# Shaping a minibinder for a DUF2591 protein

The target is a DUF2591 domain-containing protein from Morganellaceae.

Target sequence: MQVFTTDLSGKDLLAATAKALNISEDALKSDISRQVLSVIQGNRIMTAFDGKQWMAFNPSNDHNPAKHSSDYIDCYRSDADALGSTIWEVVFRAVCVGVFGKTYEVTSESNSRT

Starting minibinder: ERFFFFFYLEELDSDDDPAESIKAVAFFARNLLRSARARSGGEAARERLDFLRRFFRRGVRRVRSRSELLDLLAEFLDLFFLLER

Backbone model:
Amino acid sequence: MQVFTTDLSGKDLLAATAKALNISEDALKSDISRQVLSVIQGNRIMTAFDGKQWMAFNPSNDHNPAKHSSDYIDCYRSDADALGSTIWEVVFRAVCVGVFGKTYEVTSESNSRT
Amino acid sequence: ERFFFFFYLEELDSDDDPAESIKAVAFFARNLLRSARARSGGEAARERLDFLRRFFRRGVRRVRSRSELLDLLAEFLDLFFLLER
């Protein structure tokens, strides 16, 4: 089943992230904090919190956050690679967008339940 | 109010001097705590966030390298994610 990559959540997001990073899901789950930091540093992910939600930007995409200093929140929201309620979700979504593009084939949820 | 922050540990001239990295990590930790405060009300949540801030401040005094600083930040994030549950 195809979904928007930015709509990945929970187990599906962790599975896609593990695939994007070429590590096992168990390795990712055992140290989410280090993987978040590693992804931010390795991909130069930019993050912003606007008071309600997180945004994440991958600088290899078509956005330029330095040009939008006067309208950061509105511009970043429209240019964000990922939005979400937690920083780990948006960071993992952003790297998944960079690796898989805008859509992703979800097969891990079916396998993990069945 | 508009917020813009960026977490980034650049390669510095000296990997043995964590001072600039401490500033970047402290800024990141402060903004994480601000995000949790914005979503959480109540005294119990505030007490847990205050503990987390003190945990970070105590740990920073002991840091001697960027590696130790990243370890501290990872521990901070582990505790932070427990609070978000």

All structures and binding changes here are computed predictions, not laboratory measurements.

## The binder's third helix

The first round tries L77Y in the binder's third helix, where leucine rests against target S33 and L37. The predicted effect on binding is strongly unfavorable. No reliable pose emerges, perhaps because tyrosine is too bulky and polar for this spot.

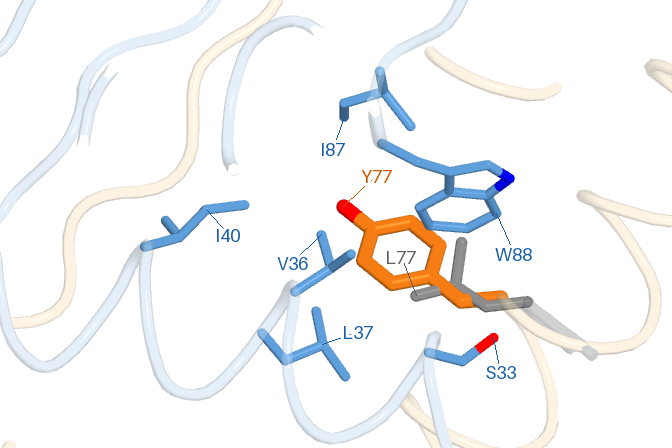
L77Y near target S33, L37 and W88, with the old side chain gray, the new one orange and target residues blue. Throughout, dashed lines are the polar contacts of just the one model drawn; the text follows the consensus of the predictions, so the two can differ.

A turn along the helix, F81Y alters a ring that meets target S33, I87 and W88. The modelled variant binds less favorably than the starting design. Its placement is uncertain, but burying a hydroxyl among largely nonpolar neighbors may be costly.

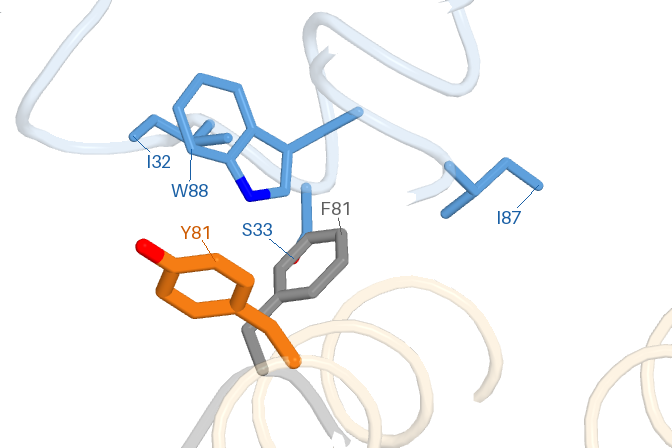
F81Y beside target I32, S33, I87 and W88.

L77T revisits the leucine next to target S33 and L37. With threonine in place, predicted binding falls sharply. Again there is no dependable pose; a short, polar side chain probably cannot replace leucine's packing.

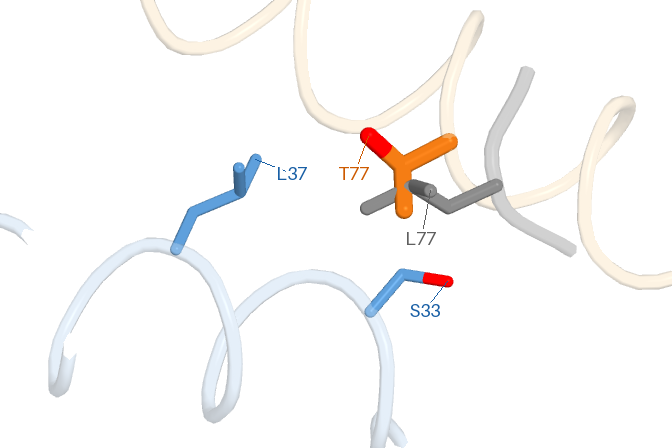
L77T with target S33 and L37.

## The strand and the loop after it

F5N replaces a ring on the binder's strand that lies against target T47 and W54. The substitution is predicted to improve binding, and this variant becomes the current lead. N5 still touches W54 and adds backbone hydrogen bonding with T47, while binder Y8 gains a hydrogen bond to the backbone of target R44. Removing the ring may let the two strands pair more closely.

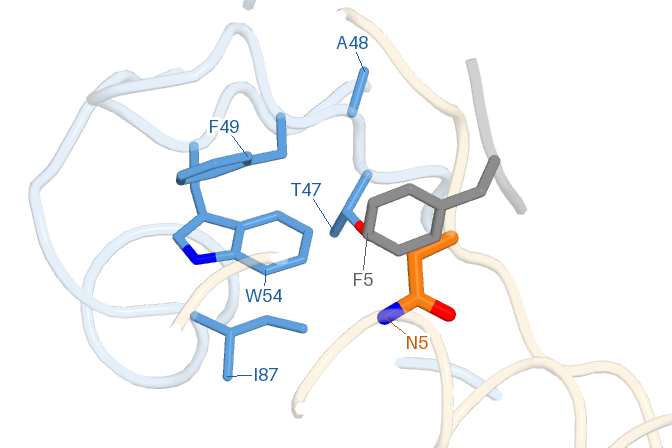
F5N among target T47, F49 and W54.

E10D shortens a loop glutamate that only grazes target Q41. Against the current lead, it roughly ties on predicted affinity and is not kept. D10 forms a salt bridge with target R44, apparently for little net benefit.

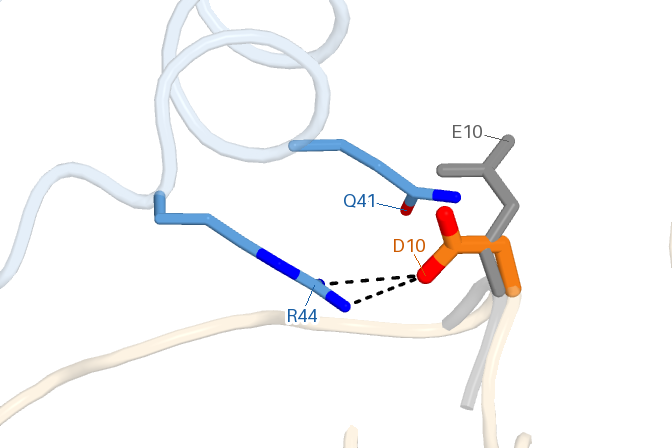
E10D near target Q41 and R44.

Y8W enlarges the loop residue that leans on target R44 and bonds to its backbone. The computed consequence for binding is little difference, so Y8 stays. Tryptophan keeps both interactions and reaches target M46, a gain possibly offset as binder E84 leaves target T86.

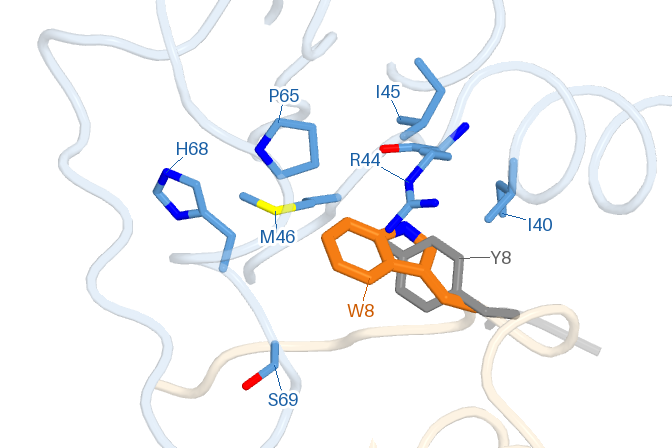
Y8W alongside target R44, I45 and M46.

E11D shortens a loop residue that already forms a salt bridge with target R44. The expected effect on binding is favorable, and D11 joins N5 in the current lead. Aspartate keeps the bridge and also packs against R44. The binder shifts: N5 now pairs with the backbone of target F49, and binder F3 and F4 reach target G51 and D50, respectively. Binder Y8 lets go of R44, and L9 loses its backbone hydrogen bond to target Q41. The shorter side chain may favor a different alignment of the strands.

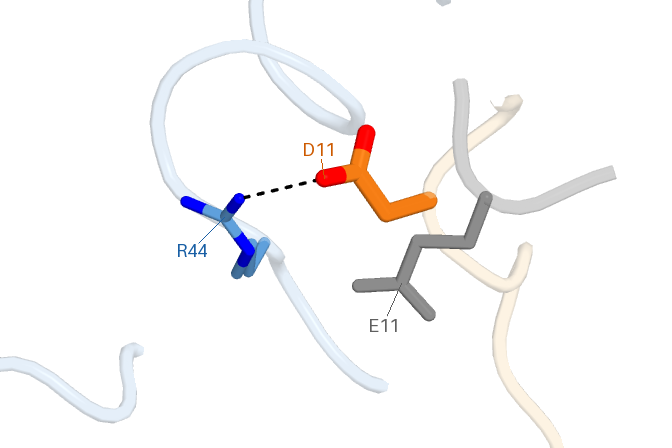
E11D with target R44.

## The margins of the third helix

L70R puts a charge on the third helix, where leucine only brushes target R34, L37 and Q41. In the modelled complex, the variant binds far less favorably than the current lead. R70 hydrogen bonds to Q41 but sits near the positive R34, and binder N5 loses its pairing with target F49. Charge repulsion is a likely contributor.

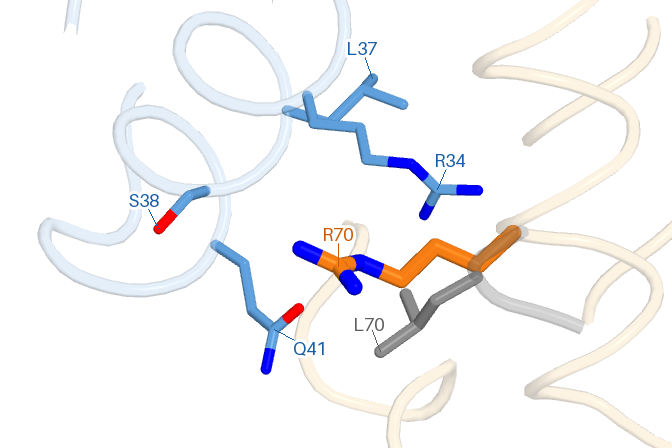
L70R among target R34, L37 and Q41.

On the same helix, F80R replaces a ring in light contact with target W54 and I87. With arginine there, predicted binding drops steeply. R80 finds no lasting partner, and the pose shifts, costing binder F3 and F4 contacts around target D50. The ring may support the binder's own fold.

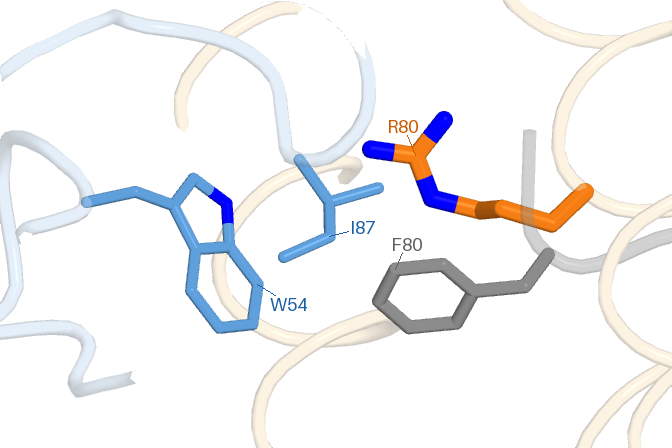
F80R near target W54 and I87.

## The flanking loops and the rim near Q41

D13L changes a loop aspartate that has no stable contact with the target. It is predicted to impair binding severely. Leucine reaches target Q41, but binder N5 and F7 lose backbone hydrogen bonds to target F49 and T47. The new contact seems a poor trade for strand pairing.

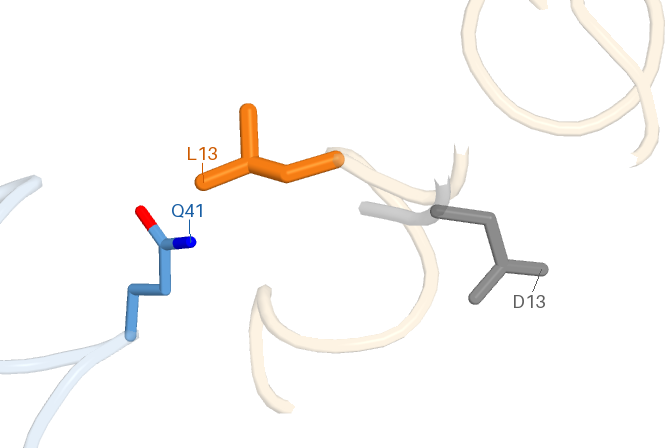
D13L near target Q41, with the old binder laid onto the new pose.

Ahead of the strand, F3W enlarges a ring that sits against target F49, D50 and G51. The variant loses heavily to the current lead on predicted affinity. W3 trades G51 for target M55, and binder N5 slips back to pairing with target T47. The larger ring may push the strand out of alignment.

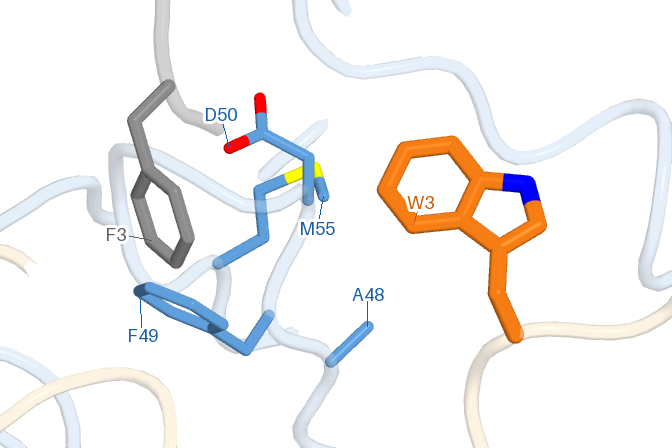
F3W beside target F49, D50 and M55, with the old binder overlaid on the new pose.

R66S trims a third-helix arginine that just skims target Q41. The computed result is a large loss of binding. Serine makes no lasting contact, binder N5 loses its bond to target F49, and binder E1 forms a salt bridge with target R77 while nearing the like-charged target D50. The local contacts do not explain so large an effect.

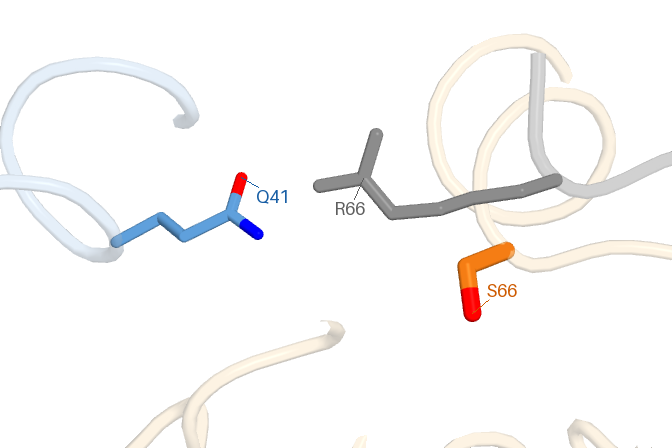
R66S with target Q41.

L9S swaps out a loop leucine nestled against target I40 and Q41. Its predicted effect is strongly unfavorable. Serine only grazes target R44 and the binder shifts, suggesting that leucine's nonpolar bulk anchors this loop.

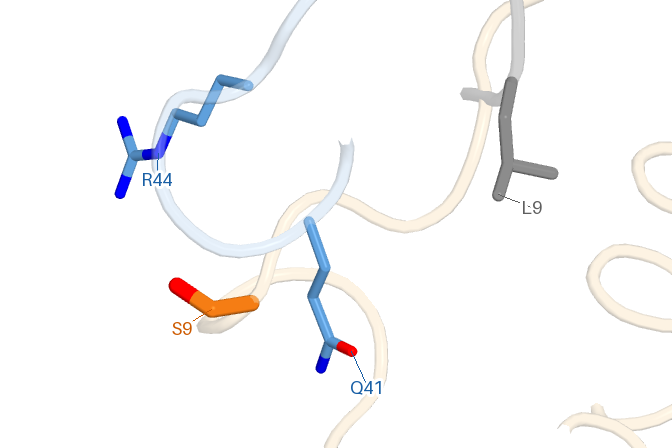
L9S near target Q41 and R44, with the old binder superimposed on the new pose.

F4A removes a loop ring surrounded by target A48, D50, M55, I73 and Y76. The modelled variant binds less favorably than the current lead. Alanine scarcely reaches target Y72 and I73, the pose moves, and binder N5 loses its pairing with target F49. A methyl group probably leaves too much of this pocket empty.

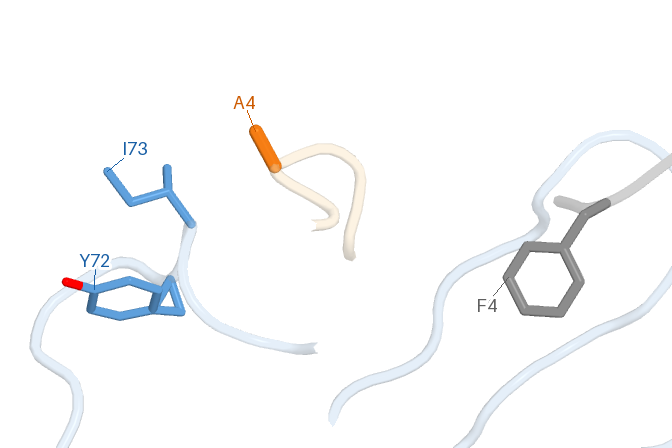
F4A near target Y72 and I73, with the old binder laid onto the new pose.

## The packing faces of the helices

L32Q makes a first-helix position polar where leucine meets target W54. With glutamine in place, predicted binding falls a long way. No trustworthy pose results, though an amide is plausibly a poor substitute for leucine against that aromatic ring.

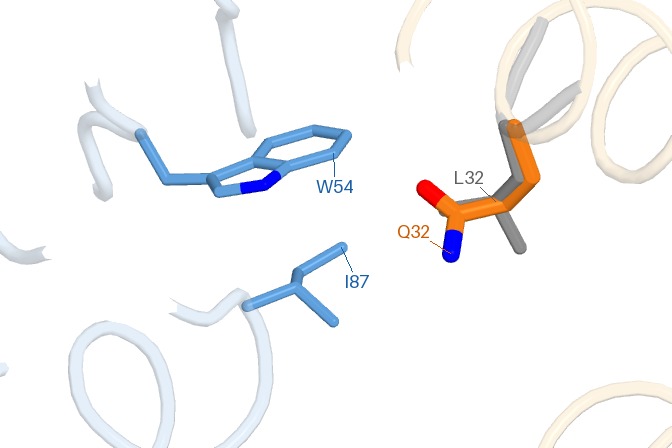
L32Q beside target W54 and I87, with the variant laid onto the current lead's pose.

On the third helix, L77A shortens the leucine that contacts target L37. The substitution is expected to weaken binding greatly. Alanine only brushes target S33, and the binder shifts, returning N5 to target T47. Together with the tyrosine and threonine results, this suggests that both leucine's size and its nonpolar character matter.

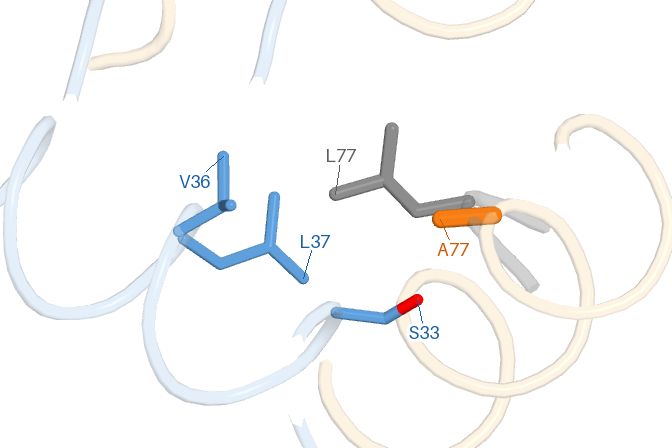
L77A with target S33, V36 and L37.

L32F puts an aromatic ring in place of the first-helix leucine touching target W54. On predicted affinity, it trails the current lead by a wide margin. The complex cannot be placed with confidence. Since glutamine also fares badly, the site probably depends on shape as well as hydrophobicity.

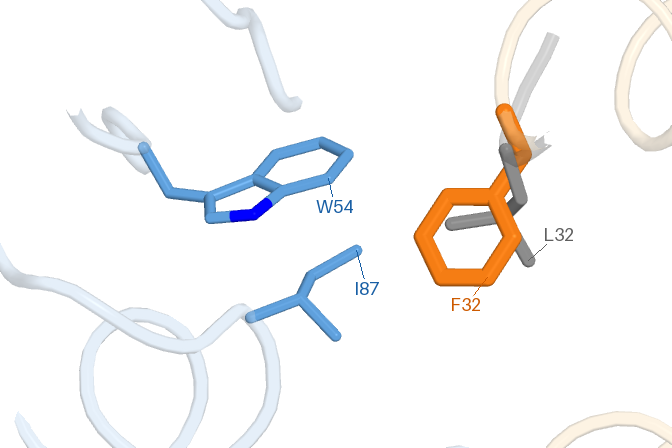
L32F beside target W54 and I87, with the variant overlaid on the current lead's pose.

E84M removes a charge at the end of the third helix, where glutamate lies against target T86. The computed consequence is a large loss of binding. Methionine holds no steady contact, and the shifted binder loses the pairing between its N5 and target F49. A polar residue may suit this edge better, though the contacts leave the size of the loss unexplained.

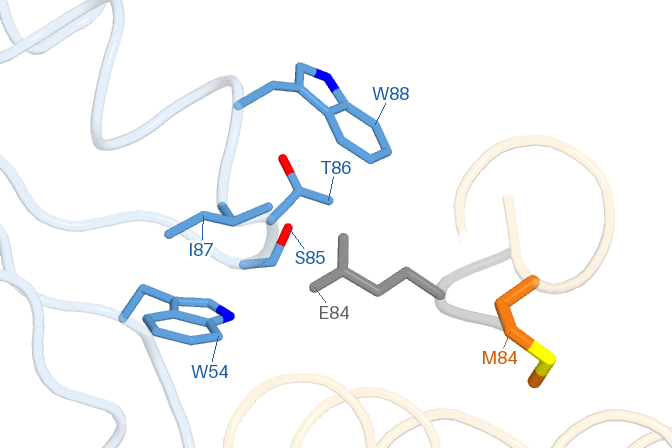
E84M near target S85, T86 and I87.

## The whole interface

The best design carries F5N and E11D, and its predicted binding is far better than that of the starting design.

Final sequence: ERFFNFFYLEDLDSDDDPAESIKAVAFFARNLLRSARARSGGEAARERLDFLRRFFRRGVRRVRSRSELLDLLAEFLDLFFLLER

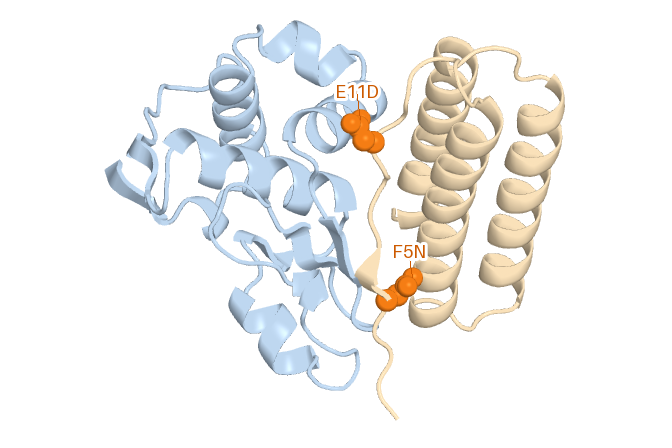
The final complex, with the target pale blue, the binder pale orange and the side chains changed by F5N and E11D as orange spheres.

The predictions favor a binder that pairs a strand with the target's own, joining the backbones of binder N5 and F7 to target F49 and T47. Asparagine does better than phenylalanine at position 5, and aspartate does better than glutamate at position 11, opposite target R44.

Around that strand, they favor closely fitted nonpolar side chains: phenylalanine at binder positions 3 and 4, and leucine at 9 against target I40 and Q41. On the helices, they favor leucine at 32 against target W54, leucine at 77 against target L37, and phenylalanine at 81 against target I87 and W88. Binder F6 also packs broadly and D71 forms a salt bridge with target R34, though neither is tested here.

The changes to avoid, by these predictions, are resizing the fitted side chains, making them polar, and placing a positive charge beside target R34. Binder D13, R66, F80 and E84 are also best kept, because even a residue with little direct contact may help preserve the modelled strand pairing.